The target was a DUF6942 family protein from Gammaproteobacteria. Its site combined a patch rich in lysine and arginine with a more hydrophobic surface where strands met a helix.

Target sequence: MSHLVGLGDSNFRLAIYIENRPPLDEYQNLMSLRPMQSGEISHIAQSTGNHWRKIFNVYAKLIDQLWPSAYNSWQDYRDHKLLQAGSQLALLFSKPDISVAGRIHVIAGKGYAAKLGYDIEKLSQPVVEGGKDFGVSVDQSLIVIPYLDYRQLSNAKIDLLVELIGQLTPSGQ

Starting minibinder, 67 residues: DDDDDDDDEENLTPRQRRRLQRRERRERREHIRYLRRLLRNQPLSPRDRQFILIFIRILERMNRQQQ

All structures and binding outcomes here were computed, not measured.

The binder began with an acidic loop that lay along the basic patch. Its first helix reached target Ser154 and Lys157, and its second laid Phe51, Phe55, Leu59 and Met62 on the hydrophobic surface. Each mutant was compared with the parent sequence, meaning the best design up to that point.

With D1N+E9K+E10K+Q66A applied, predicted binding was greatly reduced. In the parent, binder Glu9 hydrogen-bonded to the backbone of target Asn155, and Glu10 to target Trp74, while Asp1 and Gln66 only grazed the surface. The mutant could not be placed reliably. Two new positive charges near a basic patch were a plausible cause, though no substitution was isolated.

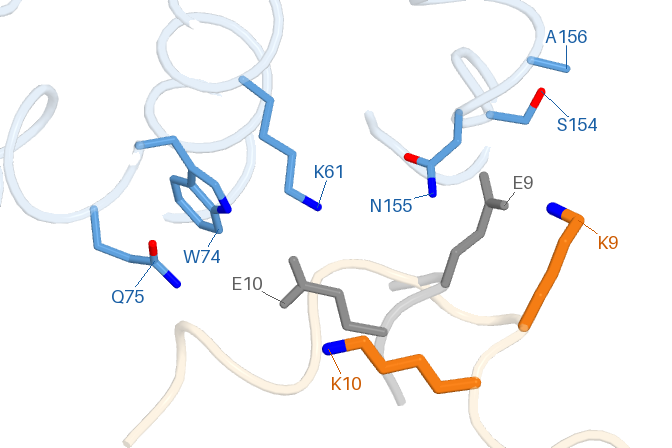
E9K+E10K near target Lys61, Trp74 and Asn155, with old side chains gray, new ones orange and target residues blue. Only one of the repeated predictions is pictured each time, with dashes for its possible hydrogen bonds; the text follows the consensus of the predictions, so the two can differ.

For the E9R+Y34F+F51Y+I54M mutant, modelled binding deteriorated sharply, leaving no dependable pose. Besides reversing the charge at binder position 9, it added a hydroxyl where Phe51 had rested against target Val136, Val138 and Gln167. Any of the four substitutions could have contributed.

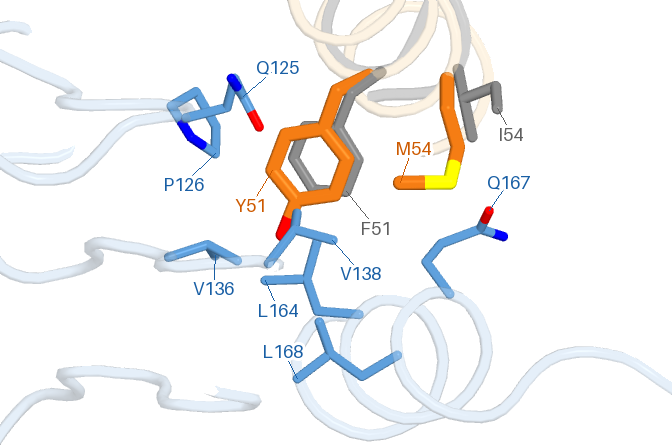
F51Y+I54M, overlaid on the parent's pose, near target Val136, Val138 and Gln167.

With D7L installed, the design was predicted to be an inferior binder. Binder Asp7 had formed a salt bridge with target Arg151, whereas leucine, with no charge to offer, merely brushed target Tyr150. The binder shifted, and its Glu27 also lost a salt bridge to target Lys157.

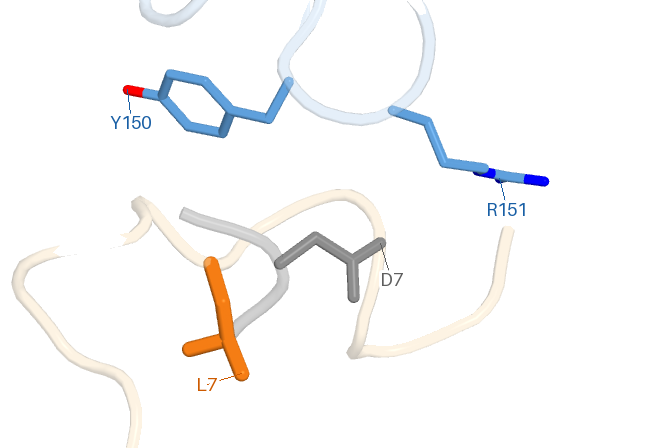
D7L beside target Tyr150 and Arg151.

The E9L+E27D+R47Y+L59M mutant was computed to be far less able to bind, and its placement was uncertain. The original side chains had engaged target Asn155, Lys157, Asp139 and Leu160, respectively, so a hydrogen bond, two salt bridges and a hydrophobic contact were all at stake together.

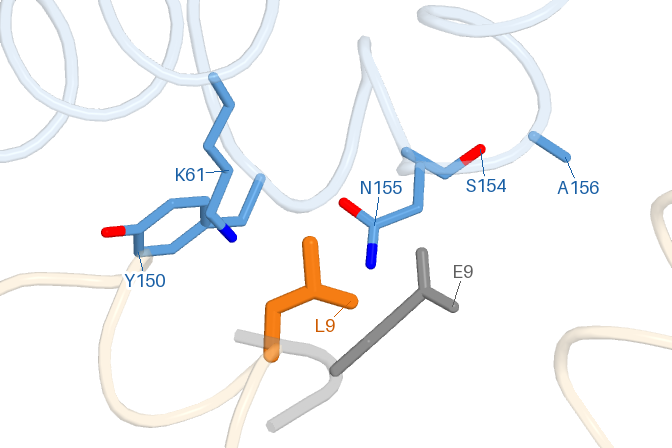
E9L, overlaid on the parent's pose, near target Tyr150 and Asn155.

Following L59M alone, the binder was expected to bind much more weakly. Its Leu59 had sat against target Leu160, and with methionine no convincing complex emerged. Both residues are hydrophobic, which suggested that the branched shape of leucine fitted where a longer, more flexible chain did not.

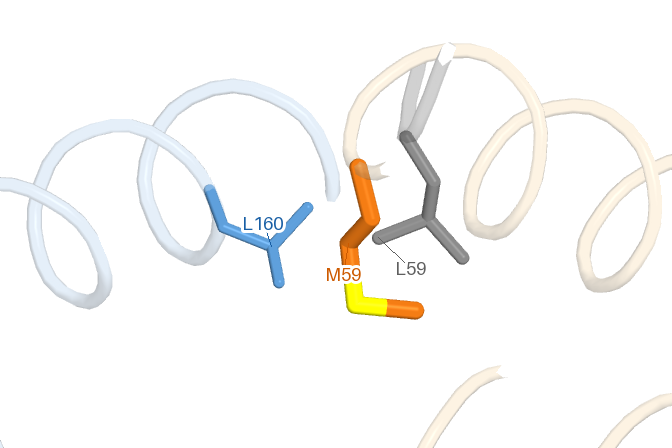
L59M beside target Leu160.

With E10S applied, predicted binding was reduced. Binder Glu10 had hydrogen-bonded to target Trp74, but the shorter serine found no lasting partner. Binder Asp4 and Asp5 also lost contacts with target Asn50, Lys54 and Arg53, as though the acidic loop had loosened.

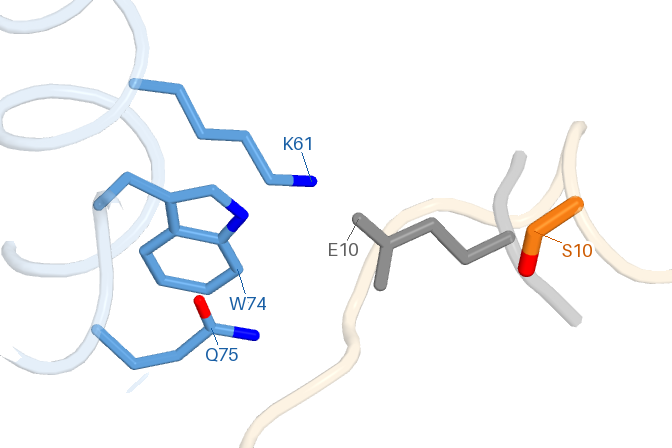
E10S near target Lys61, Trp74 and Gln75.

For the E9N mutant, modelled binding deteriorated severely, and no reliable pose remained. Asparagine is shorter than glutamate and neutral, so it may have lacked the reach to the backbone of target Asn155, or the charge to suit the basic surroundings. Losing binder Glu9 could likewise have hurt the mutants carrying lysine, arginine or leucine there.

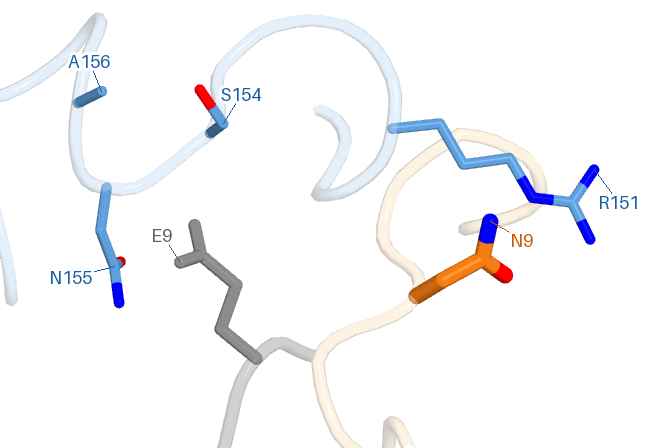
E9N, overlaid on the parent's pose, near target Arg151, Ser154 and Asn155.

With F55W installed, the design was predicted to be a superior binder. Binder Phe55 had touched target Val128, Leu160 and Leu164. Tryptophan kept Leu164 and exchanged the others for Phe134 and Val136, its larger ring perhaps fitting that hydrophobic surface better. This mutant became the parent sequence.

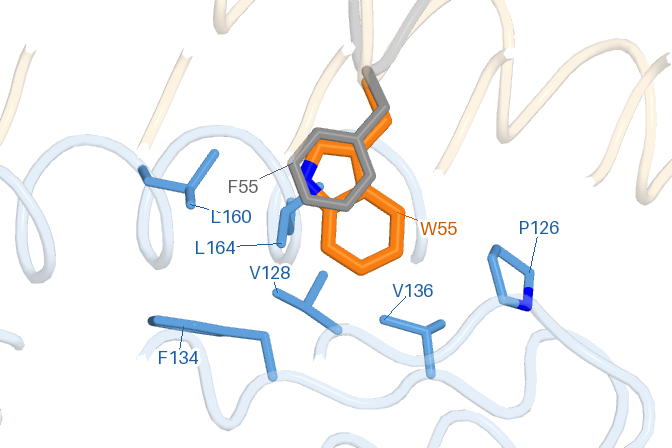
F55W among target Val128, Phe134, Val136, Leu160 and Leu164.

The I54A substitution was computed to leave the binder better able to bind. Alanine still touched target Gln167, as isoleucine had, but the binder moved and its Glu27 lost the salt bridge to target Lys157. Less bulk may have let the second helix settle more comfortably. I54A was carried forward.

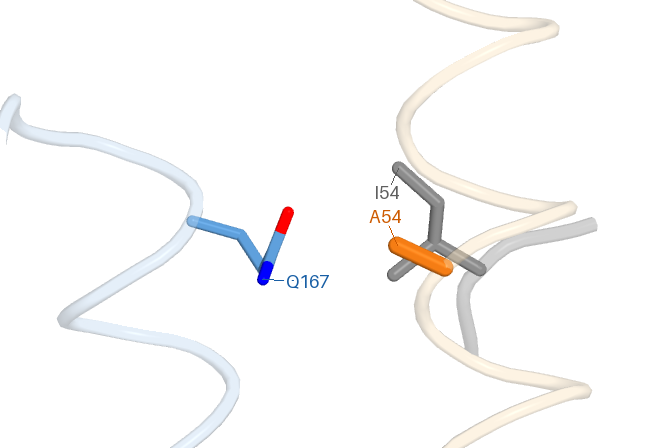
I54A beside target Gln167.

Following D7S, the binder was expected to bind about as strongly as before. In this parent, binder Asp7 paired with target Lys61 and leaned on Tyr150. Serine kept only the Tyr150 contact, but binder Asp5 and Asp6 formed salt bridges to target Lys61 and Arg53. These neighbours apparently compensated, which had not been seen with leucine in the earlier parent. D7S was not kept.

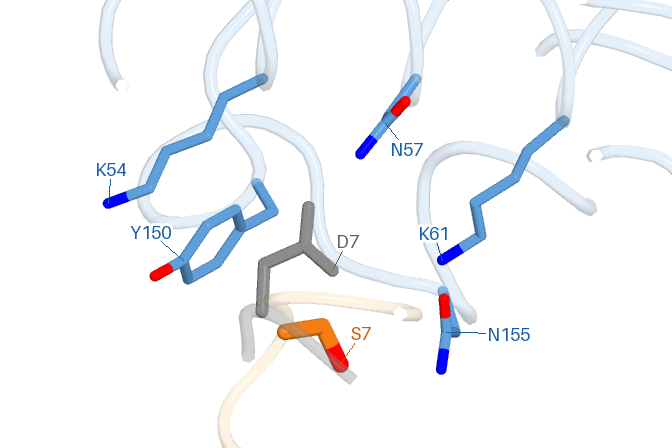
D7S near target Lys54, Lys61 and Tyr150.

With D3E+E10D+E24D+W55T applied, predicted binding was enhanced, and the pose shifted. Binder Thr55 gave up tryptophan's contacts with target Pro126, Phe134 and Val136, kept Leu164, and hydrogen-bonded to Gln125 and Gln167. Binder Asp10 hydrogen-bonded to target Asn155, whereas Glu10 had by then lacked a stable partner. Binder Asp24 preserved the bond to target Ser154 and added contact with Ala156, while position 3 lost its salt bridge to target Arg78. The new polar contacts may have outweighed the losses, but no single substitution could be credited. All four entered the parent sequence.

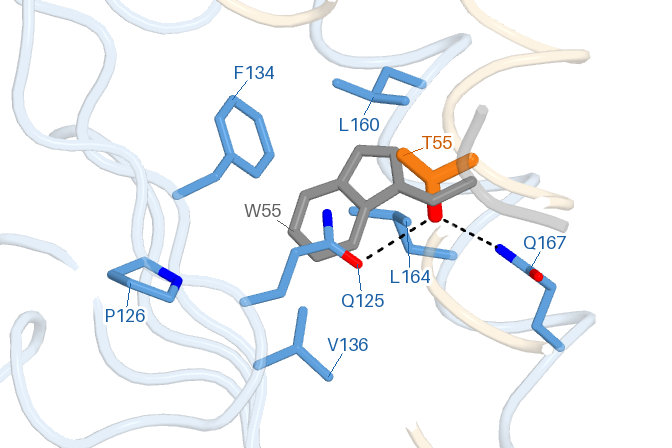
W55T among target Gln125, Phe134, Val136, Leu164 and Gln167.

For the H31M mutant, modelled binding deteriorated greatly. Binder His31 had only skimmed target Gln125 and Leu160, and methionine pressed against Val128 and Leu160. However, binder Asp8, Tyr34 and Leu35 lost their packing with target Lys61, Pro126 and Gln125, respectively. A closer local fit seemed to come at the expense of the wider interface.

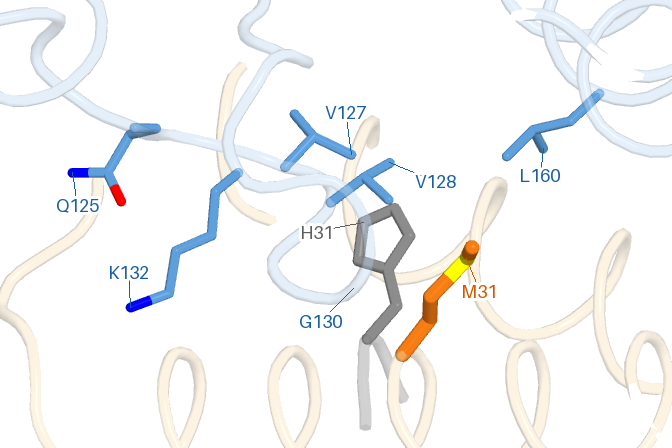
H31M near target Gln125, Val128 and Leu160.

With D10E+L12H+E27F+D48N installed, the design was predicted to be a far inferior binder. Binder Phe27 traded a salt bridge to target Lys157, present again in this parent, for packing against Val128, Ala156, Lys157 and Leu160. Binder positions 10 and 12 let go of target Asn155 and Tyr150, and position 48 switched from target Ser124 to Gln125. The pose moved and the acidic loop changed partners, so the cause could not be narrowed to one substitution.

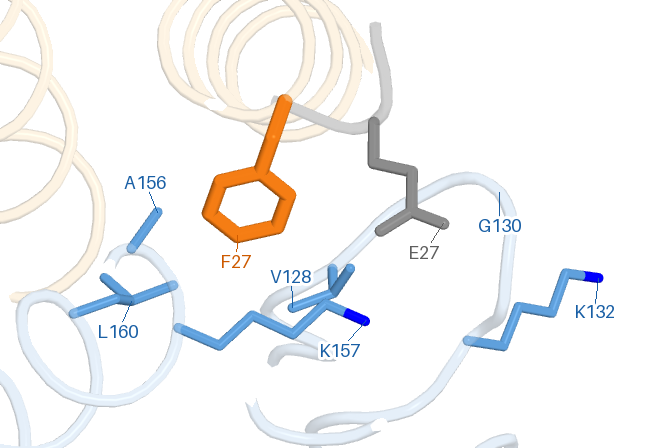
E27F among target Val128, Ala156, Lys157 and Leu160.

The R47V substitution was computed to leave the binder less able to bind. Valine preserved the contact with target Val138 but could not replace the salt bridge from binder Arg47 to target Asp139. That charge pair was the likeliest explanation, although contacts along the first helix changed too.

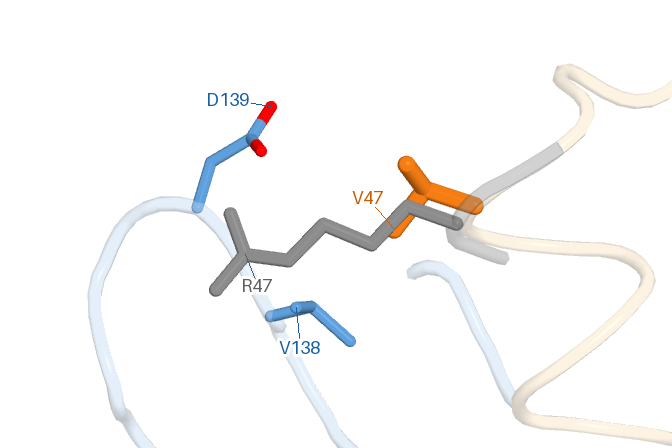
R47V beside target Val138 and Asp139.

Following L53E, the binder was expected to bind roughly as strongly as before. Neither side chain engaged the target consistently, which probably explained the tolerance, even though binder Leu35 and Thr55 lost contact with target Gln125. The parent sequence was retained.

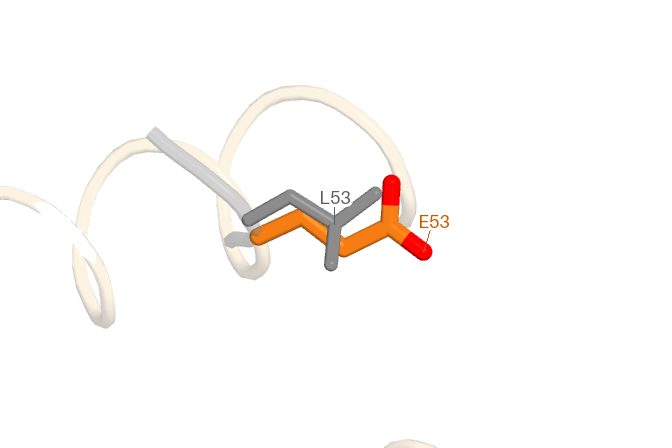
L53E, with no target residue close enough to be drawn.

With L38A applied, predicted binding was essentially maintained. Binder Leu38 had made only glancing contact with target Ser124 and Pro126, so alanine, which made no lasting contact, apparently gave up little. The substitution was not adopted.

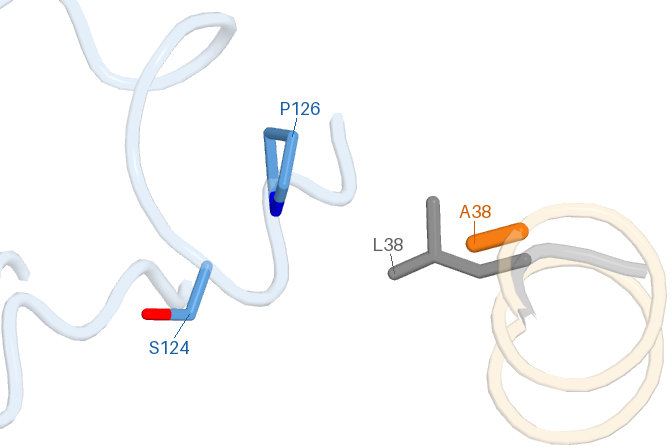
L38A near target Ser124 and Pro126.

The best design overall carried D3E+E10D+E24D+I54A+F55T relative to the start. It was predicted to bind far better than the starting design, with a confidently modelled interface.

Final sequence: DDEDDDDDEDNLTPRQRRRLQRRDRRERREHIRYLRRLLRNQPLSPRDRQFILATIRILERMNRQQQ

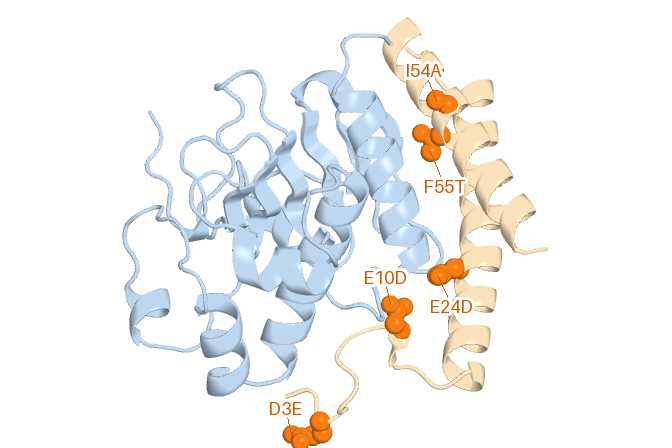
The final complex, with the target pale blue, the binder pale orange and side chains that differ from the start as orange spheres.

Taken together, the predictions favored an acidic binder loop against the target's basic patch, with Asp8 paired to target Lys61, and Glu9 and Asp10 reaching target Asn155. Along the helices, the favored design paired binder Glu27, Arg47 and Arg61 with target Lys157, Asp139 and Glu163, though only Arg47 was tested alone. Its hydrophobic contacts came chiefly from aromatic Phe51, against target Val136, Val138 and Leu164, and from Leu59 and Met62, against target Leu160.

The predictions also favored a small side chain at binder position 54. Position 55 accepted either a large aromatic ring or, alongside other substitutions, a threonine bonded to the target's glutamines, while positions 38 and 53 tolerated the changes tried. The changes to avoid, as modelled, were replacing Glu9, removing the charge at 10 or 47, and placing leucine at 7 or methionine at 31 or 59.